Interviewer: The target is a Roadblock/LAMTOR2 domain-containing protein from Streptomyces: MTIEPRIREELHTLRDQVRHFQGGMVASVDGMVIAHDLPDIEPDGLAALTAAAIGVAKRLTEATGQGSFEESLTRGATGYIAAYSAGRRAVLTAVASTDTNVGRLHLQARKAAERIGALVDTAPHR

The starting design is an antibody Fv: VH: EVQLQQSGPELVQPGASVKISCKTSGYARTFRRVHWVKQSHGKSLEWIGGIHMNDGFTSYKQSFKDKATLTVDKSSSTAYMELNSLTSEDSAVYYCATNGLVYWGQGTLVTVSA VL: DILLTQSPAILSVSPGERVSFSCRASQSVEDNLHWFQQRINGSPRLLIEYADDLASGIPSRFSGSGSGTDFTLTINSVESEDIADYYCQQNEYLPPTFGSGTKLEIK

Co-folded model of the target and the binder:
Amino acid sequence: MTIEPRIREELHTLRDQVRHFQGGMVASVDGMVIAHDLPDIEPDGLAALTAAAIGVAKRLTEATGQGSFEESLTRGATGYIAAYSAGRRAVLTAVASTDTNVGRLHLQARKAAERIGALVDTAPHR
Amino acid sequence: EVQLQQSGPELVQPGASVKISCKTSGYARTFRRVHWVKQSHGKSLEWIGGIHMNDGFTSYKQSFKDKATLTVDKSSSTAYMELNSLTSEDSAVYYCATNGLVYWGQGTLVTVSA
Amino acid sequence: DILLTQSPAILSVSPGERVSFSCRASQSVEDNLHWFQQRINGSPRLLIEYADDLASGIPSRFSGSGSGTDFTLTINSVESEDIADYYCQQNEYLPPTFGSGTKLEIK
């Protein structure tokens, strides 16, 4: 698996760069896990849920004339789940506590998503 | 709370190897990567590499790829760094750190005898 | 690798004086620059994260400023317990790197 370790490095780096980061995952837009750093969350279930949520978010941006989907943020009582387009074929999902600085999360996650998207979009199909 | 306890000082001969341990304790959803940092006599701090406790995934600074080997024992929550082919330039204090360099061990002095 | 240049190498001040430490990065690290204190025989201790955010438990006499390539750590009124080495550290790019340090002495 030539790209999975490189994507895991991106997830680990993001954890180091963002205080209160709790975990990350990269999945295909179809909801298939590519790599994850999720100590307490079942990755296949999260991947399916995020694919569905992004499908709805894409319809929202279309219906309101806001352009292509780029990112979404869901705030729960104790934390955030953020999703970022990672190229054409993947989505980066980040989980962090409500103590996280959301601006820093977005800044670093967008950079990670760009690099991950480049890796996934250029990888041979399997 | 979060604690990193390192193994004690080492006095070793040139050409030998040494293995330093770093036992992590405390509840730590947010620290899965243990970093290793070298501090040479004087003042320099230099990142050696990091290892994830959950899967053993490693990354190394290029200059340490042939010098250091990082491993973990998940059952004991202990990270290890082995330094090989020791020379006097390897004499230093070595730290482990986690949570993005927020929590640090007490350091392990390695002295390569002249 | 990102080079962090700290100046001066040694600062010697009297108690109660204001002191500033300089750190310059070889390229922009945005705000991903952190400051550590290391007392003699001690481990590094985080003082400031993200250029200007005071870490938990750190006295308010410490402050940080800067972005991009130029950063400053300031102690408003130096106390004897502040005798230590001070390091900047960037985490924007792998590998993370540290500055060469500035030693604070009190006369």

How does it sit?

Designer: Every structure and outcome here comes from computational prediction, not measurement. Numbering runs sequentially along each chain; H: marks heavy-chain residues, L: light-chain residues, and target residues have no prefix. The heavy chain lies along the helix running through Arg8, Glu9, His12 and Asp16. The light chain meets Gln17, the loop residue Arg19, and another helix bearing Arg104, Gln108 and Lys111.

Interviewer: With L:Glu49Tyr, in the framework, would the binder hold on more firmly?

Designer: No, far less firmly, the prediction says. L:Glu49 packs against Arg19 and forms a salt bridge with it, whereas the mutant finds no reliable pose. Losing that charge pairing is a plausible cause.

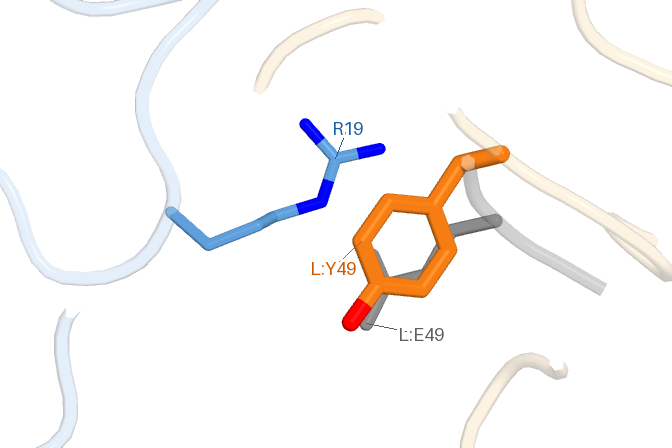
L:Glu49Tyr near Arg19, with the old side chain gray, the new one orange and target residues blue. Only one of the repeated predictions is pictured each time, with dashes for its possible hydrogen bonds; the text counts only contacts that most of the models share.

Interviewer: Does binding rise after H:Thr30Glu, H:Phe57Arg and L:Tyr50Trp together?

Designer: No, predicted binding falls steeply. Originally H:Thr30 grazes Arg15, H:Phe57 rests on Pro5, Arg8, Glu9 and His12, and L:Tyr50 hydrogen-bonds to the Gln17 backbone while leaning on Arg104. The mutant cannot be placed with confidence, and no single change can be blamed.

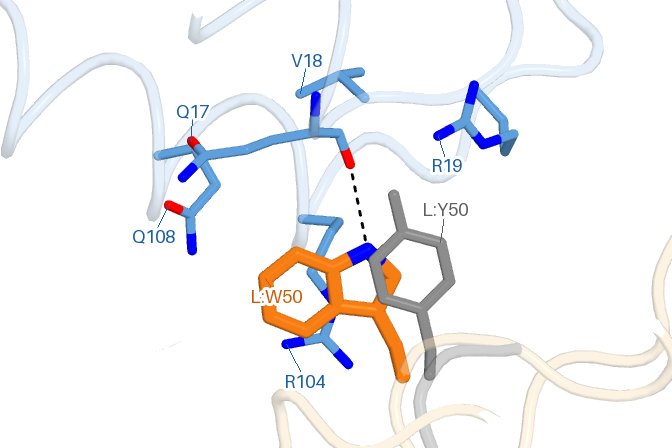
L:Tyr50Trp with Gln17, Arg19 and Arg104.

Interviewer: What's the effect of L:Asp31Glu, in CDR-L1?

Designer: Positive, as modelled, so this becomes the working design. The aspartate's salt bridge to Arg104 disappears, and the longer glutamate only brushes Leu107 and Lys111. Elsewhere, H:Arg33 gains a hydrogen bond to Thr13, and H:Ser59 to Glu9. The local contacts don't explain the gain; a shifted pose might.

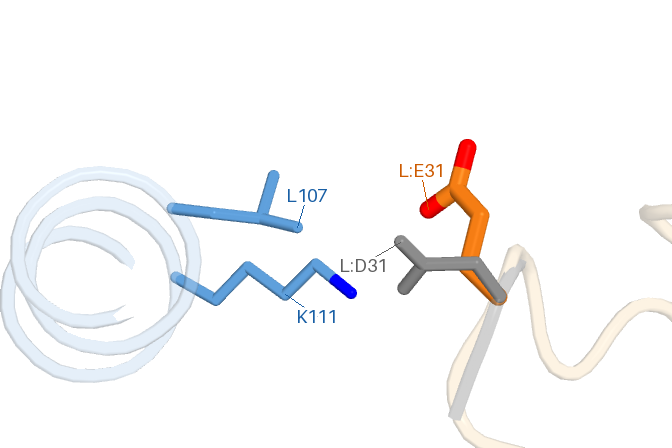
L:Asp31Glu near Leu107 and Lys111, with the old binder laid onto the new pose.

Interviewer: Does H:Phe57Leu, in CDR-H2, push affinity up or down?

Designer: Up, by a large predicted margin, and it carries forward. Leucine keeps the packing on Arg8 and Glu9 but leaves His12, which now hydrogen-bonds to H:Asp55. H:Thr30 settles against Arg15, while H:Ser59 and L:Leu94 lose touch with Glu9. Perhaps the smaller hydrophobic side chain lets the loop fit the helix better.

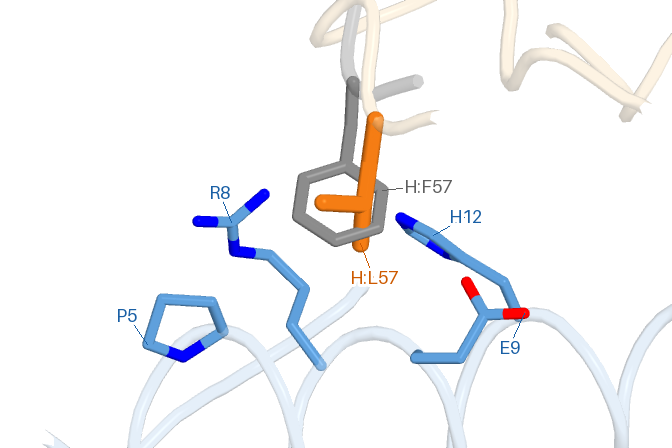
H:Phe57Leu with Pro5, Arg8, Glu9 and His12.

Interviewer: Tell me whether the L:Glu31Lys mutant gains or loses affinity.

Designer: Neither; computed affinity is about the same, and glutamate stays. It only skims Leu107 here, and lysine makes no lasting contact, which may be why reversing the charge matters so little.

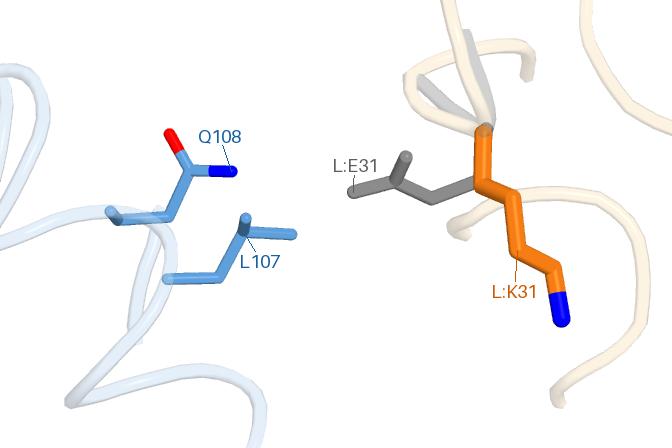
L:Glu31Lys near Leu107 and Gln108.

Interviewer: Is binding diminished with H:Arg33Lys, in CDR-H1?

Designer: Yes, it is predicted to weaken. Arginine forms salt bridges with Glu9 and Asp16, packs on His12 and hydrogen-bonds to Thr13. Lysine retains the Glu9 bridge but merely rests against Asp16, and H:Thr30 leaves Arg15. Charge alone seems insufficient: arginine's broad guanidinium group can serve several partners at once.

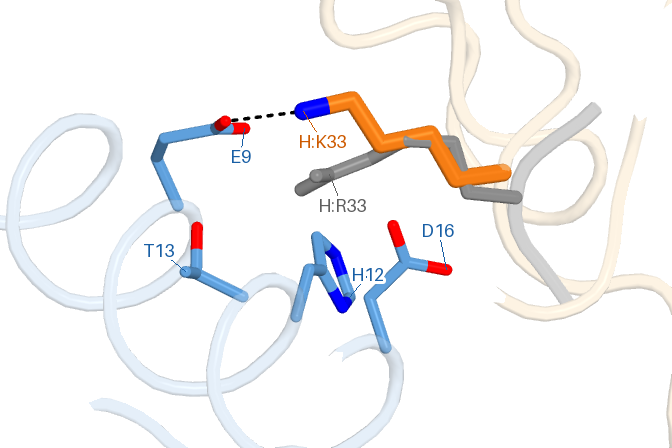
H:Arg33Lys with Glu9, His12, Thr13 and Asp16.

Interviewer: Would H:Gly100Tyr, in CDR-H3, give a firmer hold?

Designer: No, a much weaker one is expected. Glycine hydrogen-bonds to Asp16 through its backbone. Tyrosine instead bonds to the backbones of Arg15 and Val18 and packs on Asp16, Val18 and Arg19. But the hydrogen bonds from H:His35 to Asp16 and H:Arg33 to Thr13 vanish, as does H:Thr30's packing. The ring probably wedges its neighbors away.

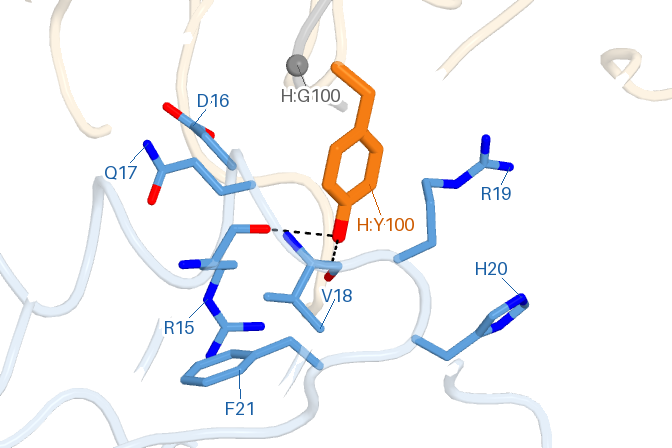
H:Gly100Tyr with Arg15, Asp16, Val18 and Arg19.

Interviewer: Determine whether binding rises after H:Phe31Tyr, L:Glu30Asp and L:Asn32Gln.

Designer: Yes, predicted binding rises, and all three join the working design. Where phenylalanine scarcely reached Arg15, H:Tyr31 bonds to it through its own backbone and packs on Pro39. L:Asp30 keeps the Lys111 salt bridge and adds packing on Leu107. L:Gln32, longer than asparagine, turns glancing contacts with Gln17 and Gln108 into packing and bonds to the Gln17 backbone.

Nearby, L:Glu31 pairs with Arg104, and L:Tyr50 adds packing on Gln17 and a hydrogen bond to the Arg19 backbone, though H:Thr30 slips off Arg15. The credit can't be divided among the changes.

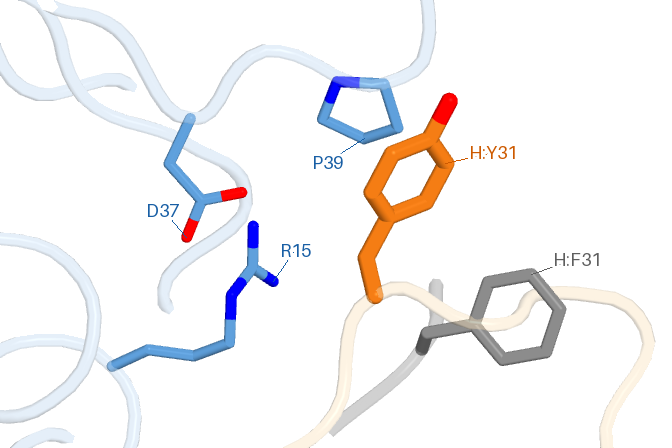
H:Phe31Tyr with Arg15, Asp37 and Pro39.

Interviewer: What's the effect of H:Asp55Ile, H:Leu57Trp and L:Tyr50Lys together?

Designer: Strongly negative in the prediction, with no dependable pose. Isoleucine cannot reproduce H:Asp55's bonds to Arg8 and His12, tryptophan adds bulk where leucine meets Pro5, Arg8 and Glu9, and lysine replaces a ring lying against Gln17, Arg19 and Arg104. Any of these could contribute.

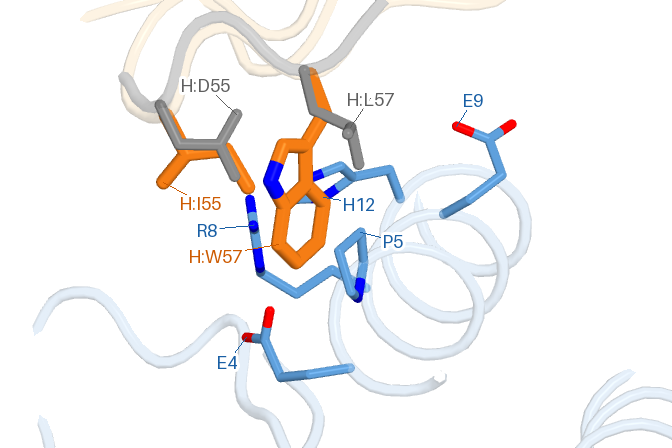
H:Leu57Trp and H:Asp55Ile near Pro5, Arg8, Glu9 and His12, with the mutant laid onto the earlier design's pose.

Interviewer: I'd welcome your opinion on H:Val102Leu, in CDR-H3: up or down?

Designer: Neither direction, by the prediction, so valine stays. Leucine packs on Arg19, which valine hardly reaches, and the H:Asn99 backbone gains a hydrogen bond to that arginine. These additions bring no evident benefit.

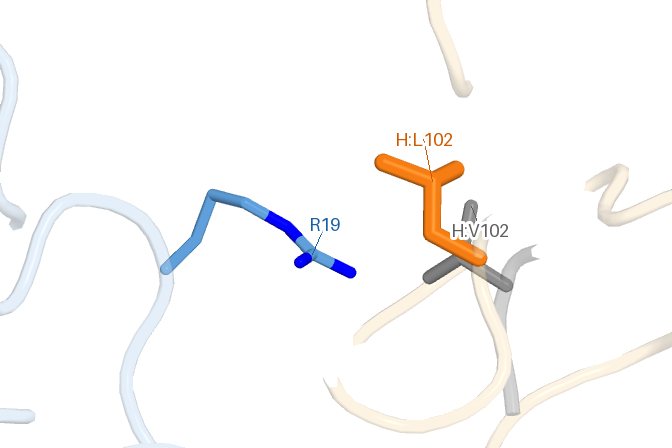
H:Val102Leu beside Arg19.

Interviewer: Does the H:Thr30Ile mutant, in CDR-H1, gain or lose affinity?

Designer: Neither; modelled affinity is essentially unchanged, and threonine stays. In the current pose neither residue keeps contact with the target, so a more hydrophobic side chain presumably has nothing to pack against.

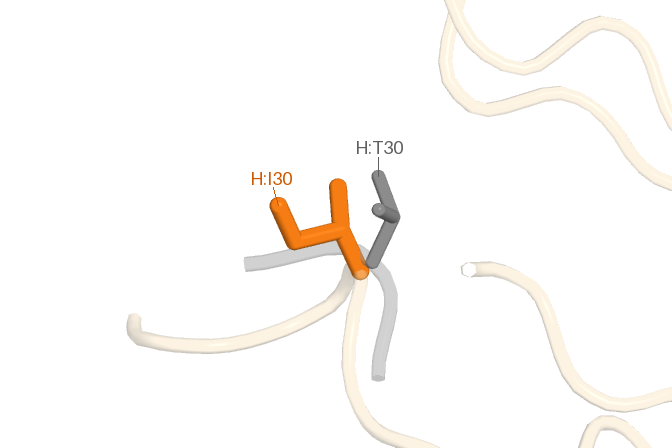
H:Thr30Ile, with no target residue close enough to draw.

Interviewer: Is binding diminished with H:Arg29Ile, H:Asn99Glu and H:Val102Leu?

Designer: No, predicted binding holds level, and the changes aren't kept. Position 29 has no stable contact either way. H:Glu99 makes a salt bridge and a backbone hydrogen bond with Arg19, which asparagine only grazed, and H:Leu102 packs there again. H:Tyr31 and L:Asn91 also gain bonds to the backbones of Pro39 and Asp16, respectively. Arg19 already has L:Glu49, so another acid may add little.

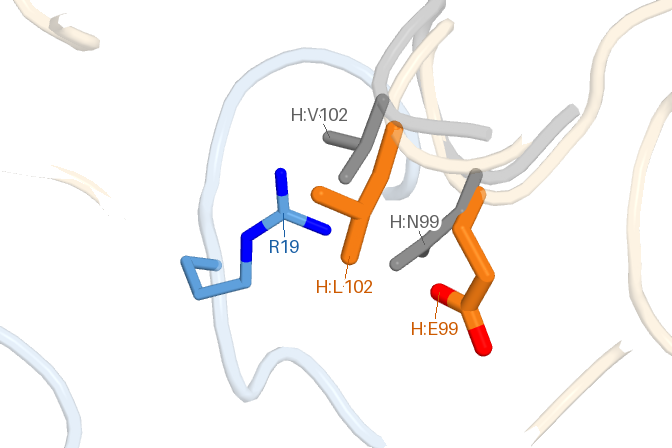
H:Asn99Glu and H:Val102Leu beside Arg19.

Interviewer: With H:Asp55Gly, H:Leu57Met and L:Glu31Arg, would the binder grip more firmly?

Designer: No, far less firmly, as computed. Methionine keeps leucine's contacts and adds His12, but glycine gives up the bonds to Arg8 and His12, and L:Arg31 abandons the Arg104 salt bridge. H:Arg33 also loses Thr13, L:Asp30 loses Leu107, and L:Tyr50 stops packing on Arg19. Removing acids that face arginines is a likely cost, though the changes aren't separated.

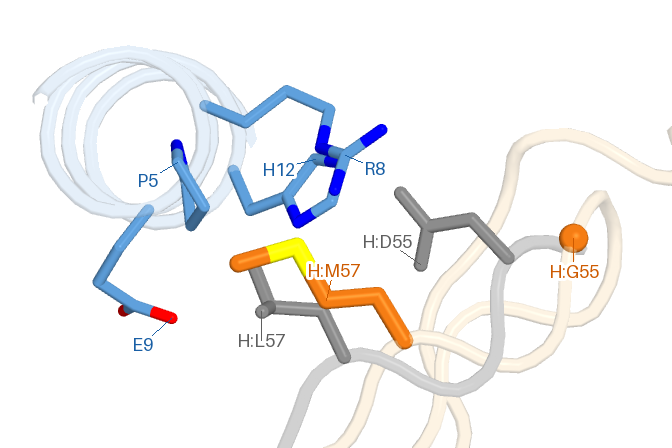
H:Leu57Met and H:Asp55Gly with Pro5, Arg8, Glu9 and His12.

Interviewer: Does binding rise after L:Tyr50Lys alone, in CDR-L2?

Designer: No, it is predicted to fall. Lysine still bonds to the Gln17 backbone and touches Arg104, but it loses the ring's other contacts and puts positive charge beside Arg19, probably repelling it. L:Asp52 gains a salt bridge to Arg104, while L:Asp30 loses Leu107 and L:Gln32 its bond to Gln17. The drop is smaller than when H:Asp55Ile and H:Leu57Trp accompany it, suggesting that pair does further harm.

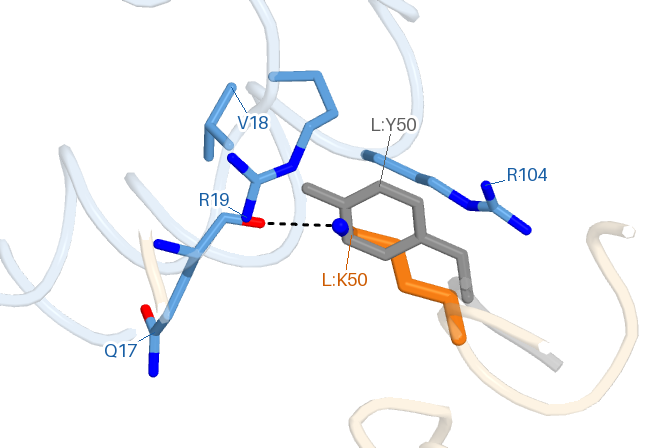
L:Tyr50Lys with Gln17, Arg19 and Arg104.

Interviewer: What's the effect of H:His52Thr, in CDR-H2?

Designer: Neutral, as predicted, so histidine stays. Both side chains pack on His12, and L:Asn91 picks up a bond to the Asp16 backbone. A ring seems unnecessary here.

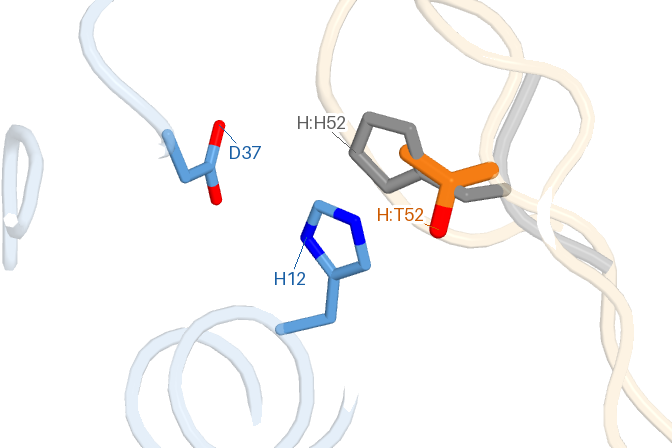
H:His52Thr with His12 and Asp37.

Interviewer: Which design comes out best overall?

Designer: The one carrying L:Asp31Glu, H:Phe57Leu, H:Phe31Tyr, L:Glu30Asp and L:Asn32Gln. It is predicted to bind far better than the start, with a confidently modelled interface. Its sequence is: VH: EVQLQQSGPELVQPGASVKISCKTSGYARTYRRVHWVKQSHGKSLEWIGGIHMNDGLTSYKQSFKDKATLTVDKSSSTAYMELNSLTSEDSAVYYCATNGLVYWGQGTLVTVSA VL: DILLTQSPAILSVSPGERVSFSCRASQSVDEQLHWFQQRINGSPRLLIEYADDLASGIPSRFSGSGSGTDFTLTINSVESEDIADYYCQQNEYLPPTFGSGTKLEIK

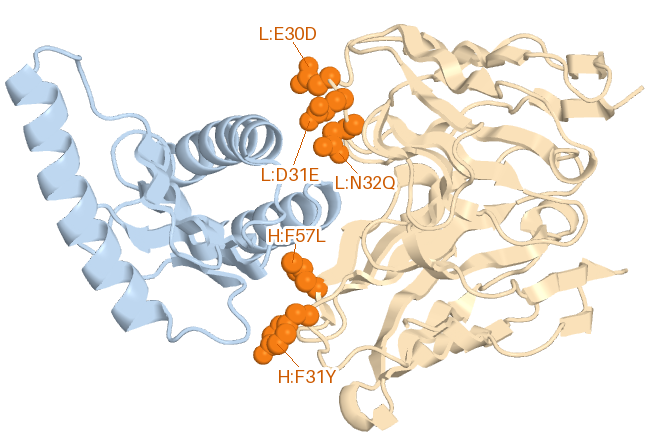
The whole final complex, with the target pale blue, the binder pale orange and side chains differing from the start as orange spheres.

Interviewer: So what does this target want from a binder?

Designer: Along the Arg8 to Asp16 stretch, the predictions favor H:Arg33 spanning Glu9 and Asp16, H:His35 bonding to Asp16, an acid at H:55 facing Arg8, leucine over phenylalanine at H:57, and glycine over tyrosine at H:100. On the light chain, they favor L:Glu49 against Arg19 and L:Tyr50 along the neighboring backbone, with acids at L:30, L:31, L:53 and L:92 meeting Arg104 and Lys111, though that group's individual contributions are uncertain. H:Tyr31, L:Asp30 and L:Gln32 are favored as a set.

They argue against removing the acid at L:49, placing positive charge beside Arg19, substituting lysine for H:Arg33, or adding bulk that displaces the hydrogen bonds around Asp16. Extra contacts on Arg19 from CDR-H3 bring no predicted gain.